Q: Which surface of the target, the cadmium resistance regulatory protein CadC, does this minibinder cover?
The target sequence is: MKKKDTCEIFCYDEEKVNRIQGDLQTVDISGVSQILKAIADENRAKITYALCQDEELCVCDIANILGVTIANASHHLRTLYKQGVVNFRKEGKLALYSLGDEHIRQIMMIALAHKKEVKVNV
The starting binder is: GEEESEEDIEELRLFLRFTLSELEAHGKLRPDFIEKFKRELAPAFGDSEEEREVVKEIFREALEELRQ

This is the structural model for those sequences.
């Protein structure tokens, strides 16, 4: 039960820790966290996935795909838009939504691939 | 800057107008649907009085246009 003195608790590589602490001050981890939080909601993840599969969708398409109200879909799309996960273009009276950029598609595809590897032993 | 920036509020107006325009294009812009839509949207704003006022404004305008 008892280890030798408290080395494991207090022993750390100071140079490595200081370097990484410094690196954290130069990257916007909070911004990354906000993007991930926006996608983490189940409905917003479904919207993001649907847009990976199709070029553009209107809010009615999204509501029908998800089986939710148009109000709910509209709110989710605004949340995703605020974080750059989706974008839109106006065509007449309609907004046609699409992925914000290709990095979002890559994030979703990698997450799906990882999930498969965790569930299925090879 | 502010609690909800002017940009956040204008963004809300934009999304509401897009949704109402789509409902109109599909022949679904009816007073009963607009009132249901407003009630369904209200929980999304929590305690934000400013957002609630924007919703009231936009939907009042839509209802007035239908009565003409």
């Amino acid at each position: 039960m008892k280890k030798k003195d408290t080395c494991e608790i207090f022993c750390y590589d100071e140079e490595k820790v200081n370097r990484i602490q410094g690196d954290l001050q130069t990257v916007d981890i909070s911004g990354v966290s906000q993007i991930l939080k926006a996608i983490a909601d189940e409905n917003r993840a479904k919207i993001t996935y649907a847009l990976c599969q199709d070029e553009e969708l209107c809010v009615c398409d999204i509501a029908n795909i998800l089986g939710v109200t148009i109000a709910n879909a509209s709110h989710h799309l605004r949340t995703l838009y605020k974080q750059g996960v989706v974008n839109f273009r106006k065509e007449g009276k309609l907004a046609l939504y699409s992925l914000g950029d290709e990095h979002i598609r890559q994030i979703m595809m990698i997450a799906l691939a990882h999930k498969k590897e965790v569930k299925v032993n090879v | 800057g502010e609690e909800e920036s002017e940009e956040d509020i204008e963004e809300l107006r934009l999304f509401l107008r897009f949704t109402l325009s789509e409902l109109e294009a599909h022949g679904k812009l009816r007073p009963d649907f607009i009132e249901k839509f407003k009630r369904e949207l209200a929980p999304a704003f929590g305690d934000s009085e400013e957002e609630r006022e924007v919703v009231k404004e936009i939907f009042r305008e839509a209802l007035e246009e239908l009565r003409q």

A: It covers the target's helix from Ile70 to Lys82, the strands carrying Phe88 and Tyr97, and the patch around Cys60. This surface mixes hydrophobic side chains with the positive Arg78, Lys82, Lys90 and Lys93. Every structure and outcome here is a computed prediction, not a lab measurement. Each step alters the template, the best design so far.

Q: The first step makes F15L and F18W in the binder's first helix. Phe15 rests on the target's Leu77, Arg78, Tyr81, Phe88 and Tyr97, and Phe18 on its Phe88, Lys90 and Ala95. Do these changes compromise predicted binding?

A: Yes, they do, and no reliable pose emerges. Leucine may underfill one site, or tryptophan crowd the other.

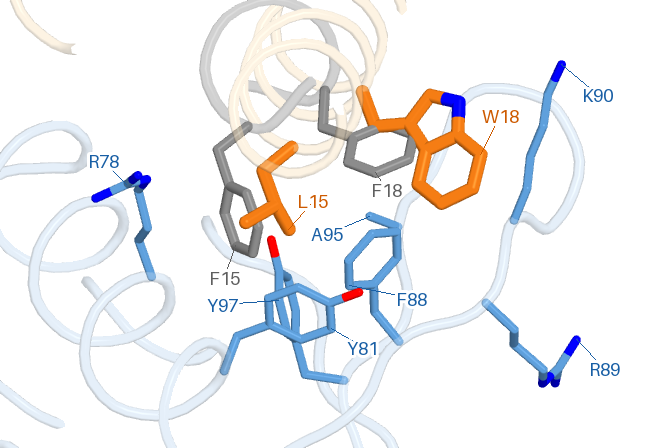
F15L and F18W near the target's Tyr81, Phe88 and Tyr97, with old side chains gray, new ones orange and target residues blue. Throughout, dashed lines are the polar contacts of just the one model drawn; only those that persist from model to model count as bonds in the text.

Q: Next come L12T and F18Y. Binder Leu12 touches target Arg78, and Phe18 lies against target Phe88, Lys90 and Ala95. Gain, loss or no change?

A: A predicted loss, with the binder's placement uncertain. Tyrosine's hydroxyl may fit poorly, but threonine, which is less comfortable in a helix, could also be responsible.

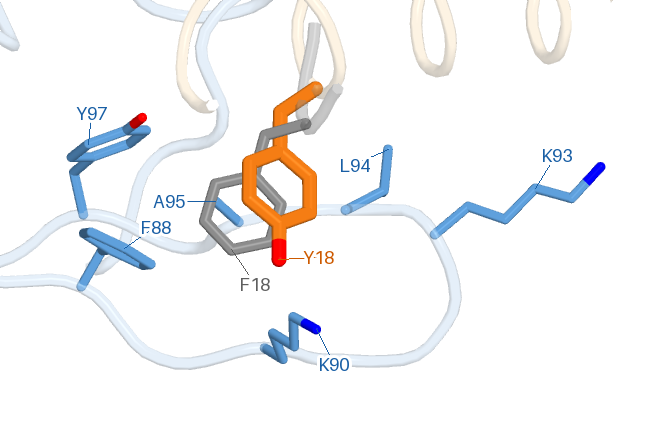
F18Y beside the target's Phe88, Lys90 and Ala95.

Q: Glu40, in the binder's second helix, touches target Thr69. Does modelled binding rise after E40Q?

A: No, it stays flat, so the template stands. Gln40 still touches Thr69, suggesting that the charge is dispensable. Elsewhere, small packing gains accompany the loss of binder Glu22's hydrogen bonds and Glu24's salt bridge.

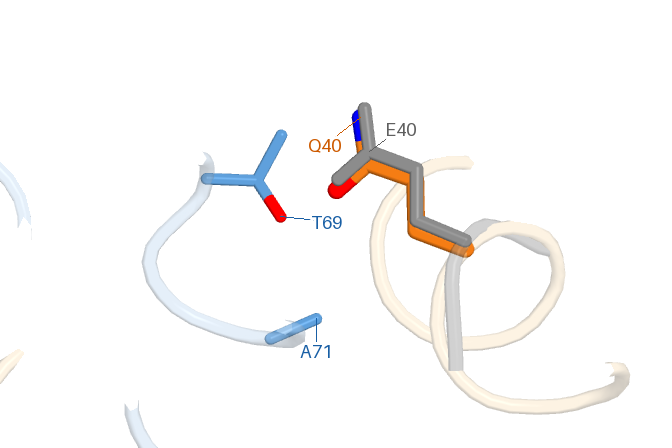
E40Q near the target's Thr69 and Ala71.

Q: Now F15L alone replaces the ring lying among the target's Leu77, Arg78, Tyr81, Phe88 and Tyr97. Should it go into affinity maturation?

A: No; it is predicted to undermine binding, and leaves no dependable pose. Leucine is hydrophobic too, so the site probably needs the ring's size and flat face. This change alone could account for the first step's loss.

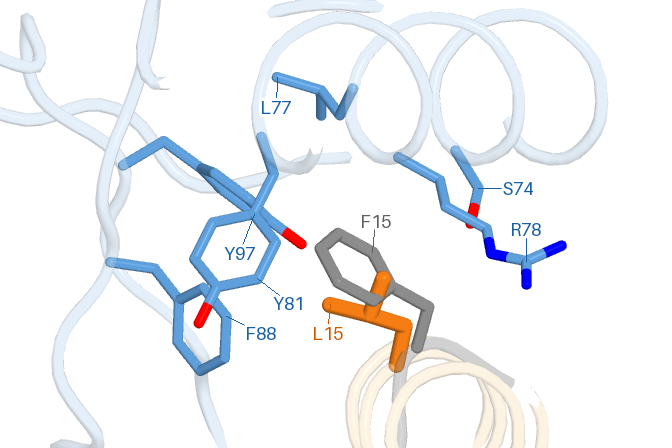
F15L among the target's Leu77, Arg78, Tyr81, Phe88 and Tyr97.

Q: Judge F18K with E24Y. Binder Phe18 covers target Phe88, Lys90 and Ala95, while Glu24 forms a salt bridge with target Lys93. Does binding drop?

A: Yes, it is predicted to drop, and the pose is unresolved. Lysine would bring positive charge near Lys90, and tyrosine cannot form the salt bridge. Either could hurt.

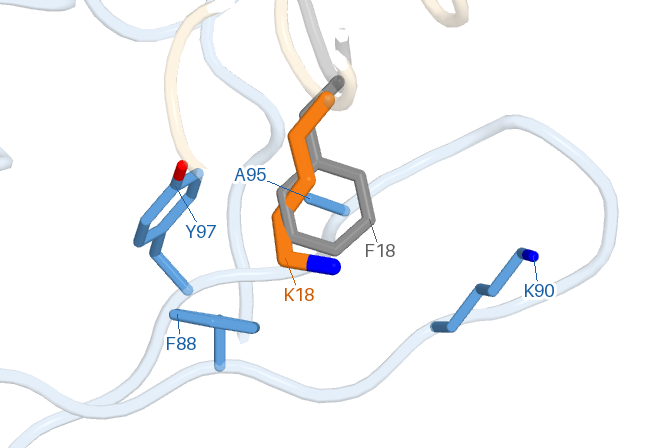
F18K beside the target's Phe88, Lys90 and Ala95.

Q: F18E replaces that same ring, and T19I replaces a threonine hydrogen-bonded to target Ser74. What is the expected affinity change?

A: A decrease, with no trustworthy pose. Glutamate might complement Lys90 but would cover Phe88 poorly, and isoleucine has no hydroxyl to offer Ser74. Their effects cannot be separated here.

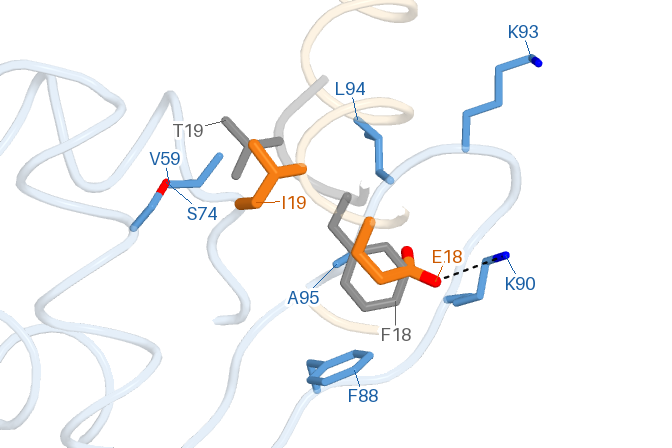
F18E and T19I near the target's Ser74, Phe88 and Lys90.

Q: L12A shortens the binder leucine resting on target Arg78. Does it compromise predicted binding?

A: No, it matches the template, which stays. Ala12 only grazes Arg78, binder Phe18 picks up target Leu94, and Glu24 loses its salt bridge. The leucine's bulk seems to add little.

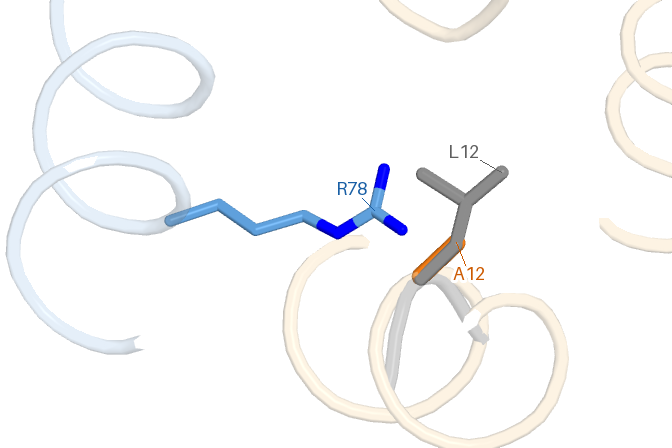
L12A beside the target's Arg78.

Q: Take T19R with A25K. Binder Thr19 hydrogen-bonds to target Ser74, and Ala25 just brushes target Leu94. Gain, loss or no change?

A: A predicted loss, without a convincing pose. Arginine may be too long for the space, and both changes add positive charge against an already positive surface.

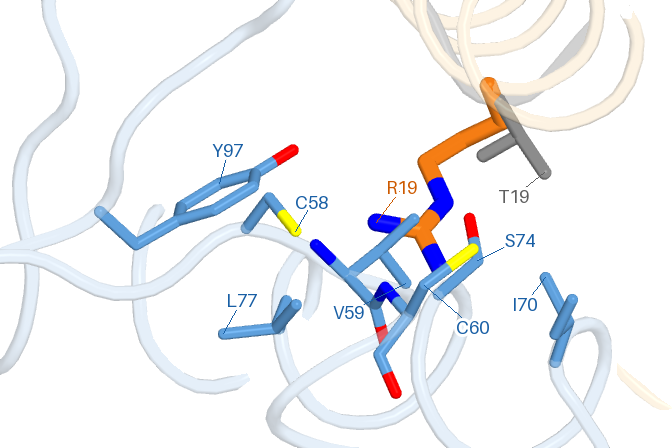
T19R, laid onto the earlier design's pose, near the target's Val59, Ile70 and Ser74.

Q: Binder Glu22 lies against the target's Cys58, Val59, Cys60 and Leu94, hydrogen-bonding to the backbone of Val59 and Cys60. Glu24 pairs with target Lys93. Does modelled binding rise after E22M and E24D?

A: No, it falls, and the binder has no clear placement. Methionine is a poor partner for backbone NH groups, and the shorter aspartate may not reach Lys93.

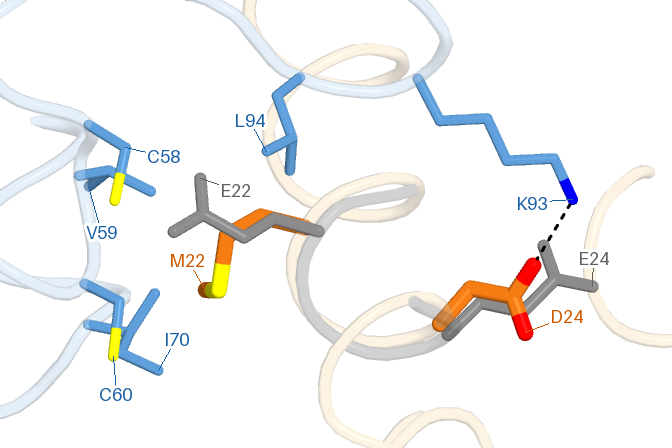
E22M and E24D near the target's Val59, Cys60 and Lys93.

Q: E22Q alters that same backbone-binding glutamate, and E51D shortens a third-helix residue salt-bridged to target Arg78. Do they belong in affinity maturation?

A: They look optional; predicted binding is about the same, though doubtfully so, because the pose is unreliable. Glutamine can still hydrogen-bond and aspartate keeps its charge, which might explain the tolerance. The template is kept.

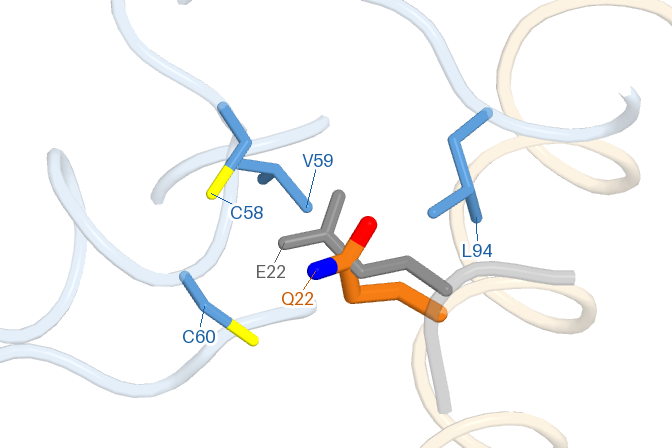
E22Q near the target's Cys58, Val59, Cys60 and Leu94.

Q: Judge H26K, where the binder's histidine makes only glancing contact with target Cys60. Does binding drop?

A: No, it is predicted to climb, and this becomes the template. Lys26 only skims Cys58 and Cys60, so its own contacts hardly explain the gain. The helix may settle differently: binder Thr19 now meets target Val59, Ala25 meets Lys93, and Ser21 hydrogen-bonds to the Lys93 backbone. Binder Glu11 loses its salt bridge to Arg78, and Glu22 its packing on Val59.

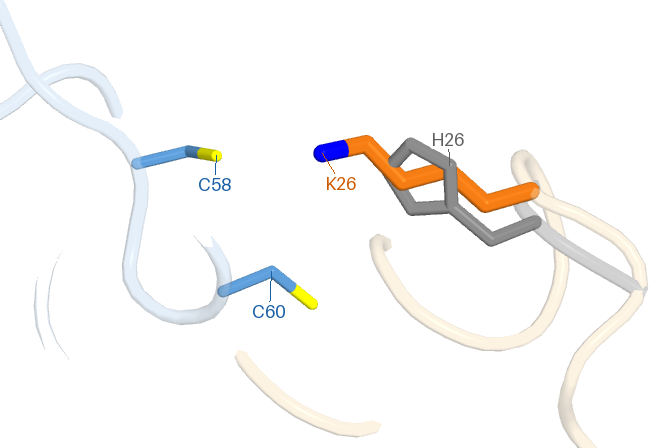
H26K beside the target's Cys58 and Cys60.

Q: Binder Thr19 now touches target Val59 as well as bonding to Ser74. What affinity change is expected from T19M?

A: A decrease. Met19 reaches the target's Ile70, Ala71 and Ser74, but the hydrogen bond is gone. Although some contacts form elsewhere, binder Glu40 and Ala44 leave target Thr69 and His75. The larger side chain may be nudging the second helix away.

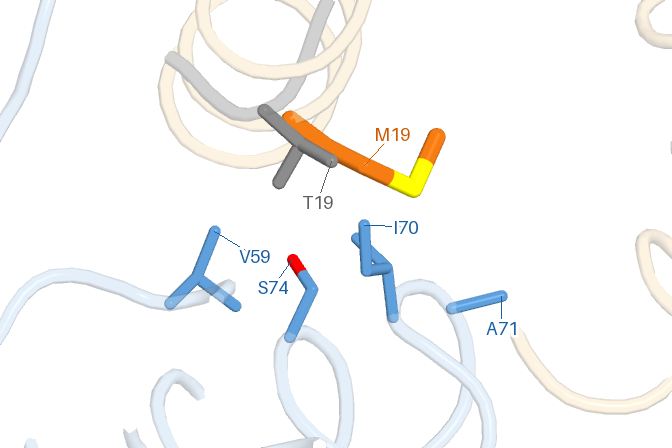
T19M among the target's Val59, Ile70, Ala71 and Ser74.

Q: The next step pairs L12I with L41F. Binder Leu12 rests on target Arg78, and Leu41, in the second helix, on target Ala71. Do they compromise predicted binding?

A: No, they bring a large improvement and give the new template. Both residues keep their partners. Binder Asp8 gains a salt bridge to Arg78, and Glu11 to Arg78 and Lys82, while Glu51 loses its bridge and Thr19 and Ala44 lose some packing. Repacking may seat the acidic residues better, but neither change can take the credit alone.

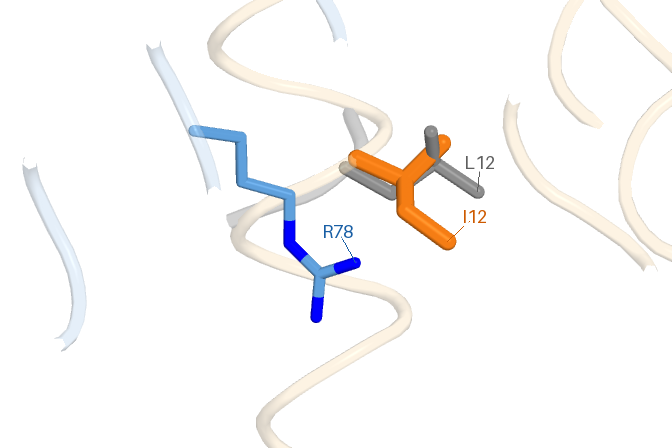
L12I beside the target's Arg78.

Q: Consider I9K with S21D. Binder Ile9 has no lasting target contact, while Ser21 touches target Lys93 and hydrogen-bonds to its backbone. Gain, loss or no change?

A: A predicted gain, and both changes enter the template. Asp21 trades the hydrogen bond for salt bridges to target Lys90 and Lys93, while Lys9 stays clear of the target. Binder Ile12 and Phe37 lose their packing on Arg78 and Ile70, respectively. Charge pairing is the likely reason for the gain, though Lys9 could contribute indirectly.

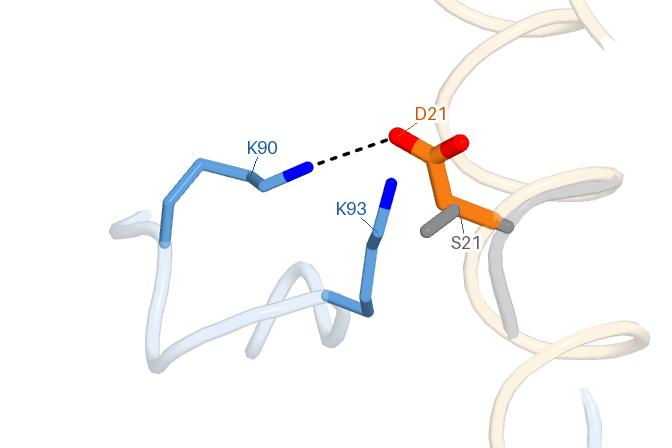
S21D beside the target's Lys90 and Lys93.

Q: Binder Phe18 still covers target Phe88, Lys90 and Ala95, and third-helix Glu65 makes no steady contact. Does modelled binding rise after F18L and E65K?

A: No, it falls. Leu18 keeps the same partners but offers less surface, and Lys65 sits near the like-charged target Lys93. Looser packing, repulsion or both may be at work.

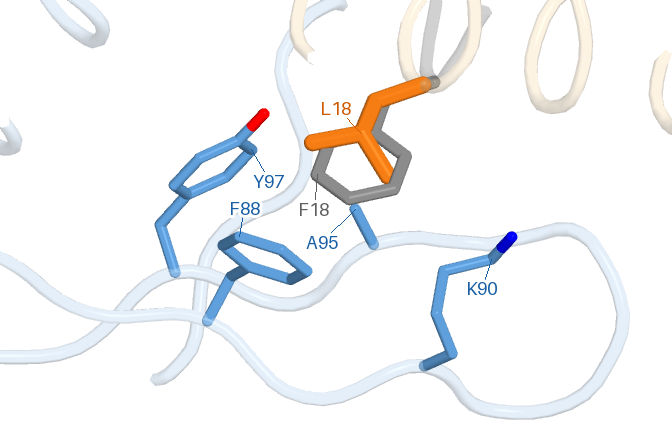
F18L against the target's Phe88, Lys90 and Ala95.

Q: E49P replaces a glutamate in the binder's third helix that has no regular contact with the target. Should it go into affinity maturation?

A: It is optional; predicted binding seems unaffected, and the template stays. Pro49 also remains off the interface. It sits near the start of its helix, where proline is often tolerated.

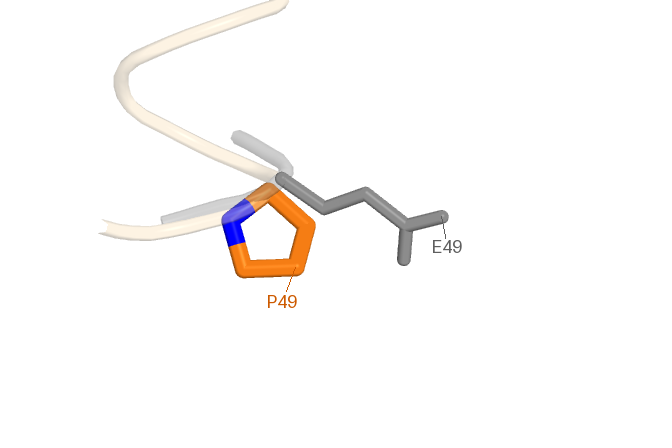
E49P, with no target residue close enough to be drawn.

Q: Judge T19I with D21L. Binder Thr19 now only brushes the target's Val59, Ile70 and Ser74, and Asp21 bridges to its Lys90 and Lys93. Does binding drop?

A: Yes, it is predicted to drop sharply. Ile19 presses against Ile70 and Ser74, and Leu21 still touches Lys93, but both salt bridges vanish. Their loss probably matters, although every variant with a larger residue at 19 has also fared worse.

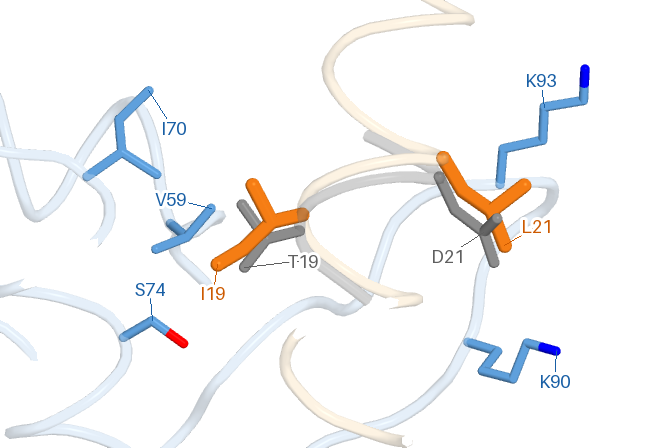
T19I and D21L near the target's Ile70, Ser74, Lys90 and Lys93.

Q: Which design is best overall?

A: The template carrying I9K, L12I, S21D, H26K and L41F. Its predicted binding is far better than the start's, and its interface is modelled with confidence.
Its sequence is: GEEESEEDKEEIRLFLRFTLDELEAKGKLRPDFIEKFKREFAPAFGDSEEEREVVKEIFREALEELRQ

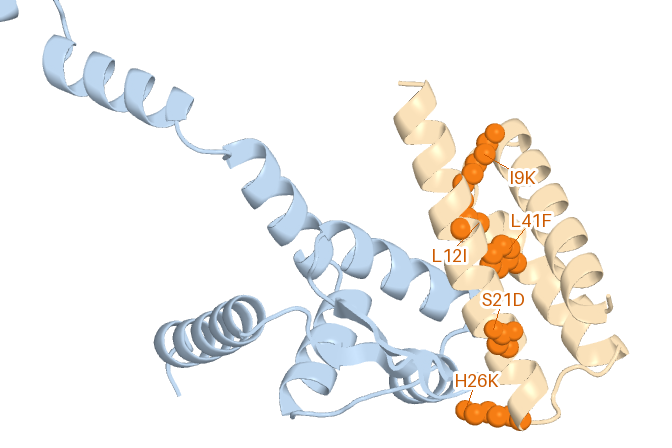
The final complex, with the target pale blue, the binder pale orange and side chains that differ from the start as orange spheres.

Q: What does this target want from a binder?

A: The predictions favor a first helix with a hydrophobic middle and acidic flanks. Binder Phe15, against target Leu77, Arg78, Tyr81 and Tyr97, has the clearest case for an aromatic ring. Phe18 over target Phe88 also looks worth keeping, though it is only ever replaced alongside another change.

On the flanks, binder Asp8 and Glu11 pair with target Arg78 and Lys82, Asp21 with Lys90 and Lys93, and Glu24 with Lys93. Position 22 appears to suit a hydrogen-bond acceptor for the target's Val59 and Cys60 backbone. In the binder's second helix, Phe33, Phe37, Ala44 and Phe45 add hydrophobic cover along the target's helix from Ile70 to Arg78. The predictions also favor Lys26 and the pairing of Ile12 with Phe41, perhaps through indirect effects.

They argue against shrinking Phe15, enlarging Thr19, removing the acid at 21, or placing positive charge beside the target's lysines.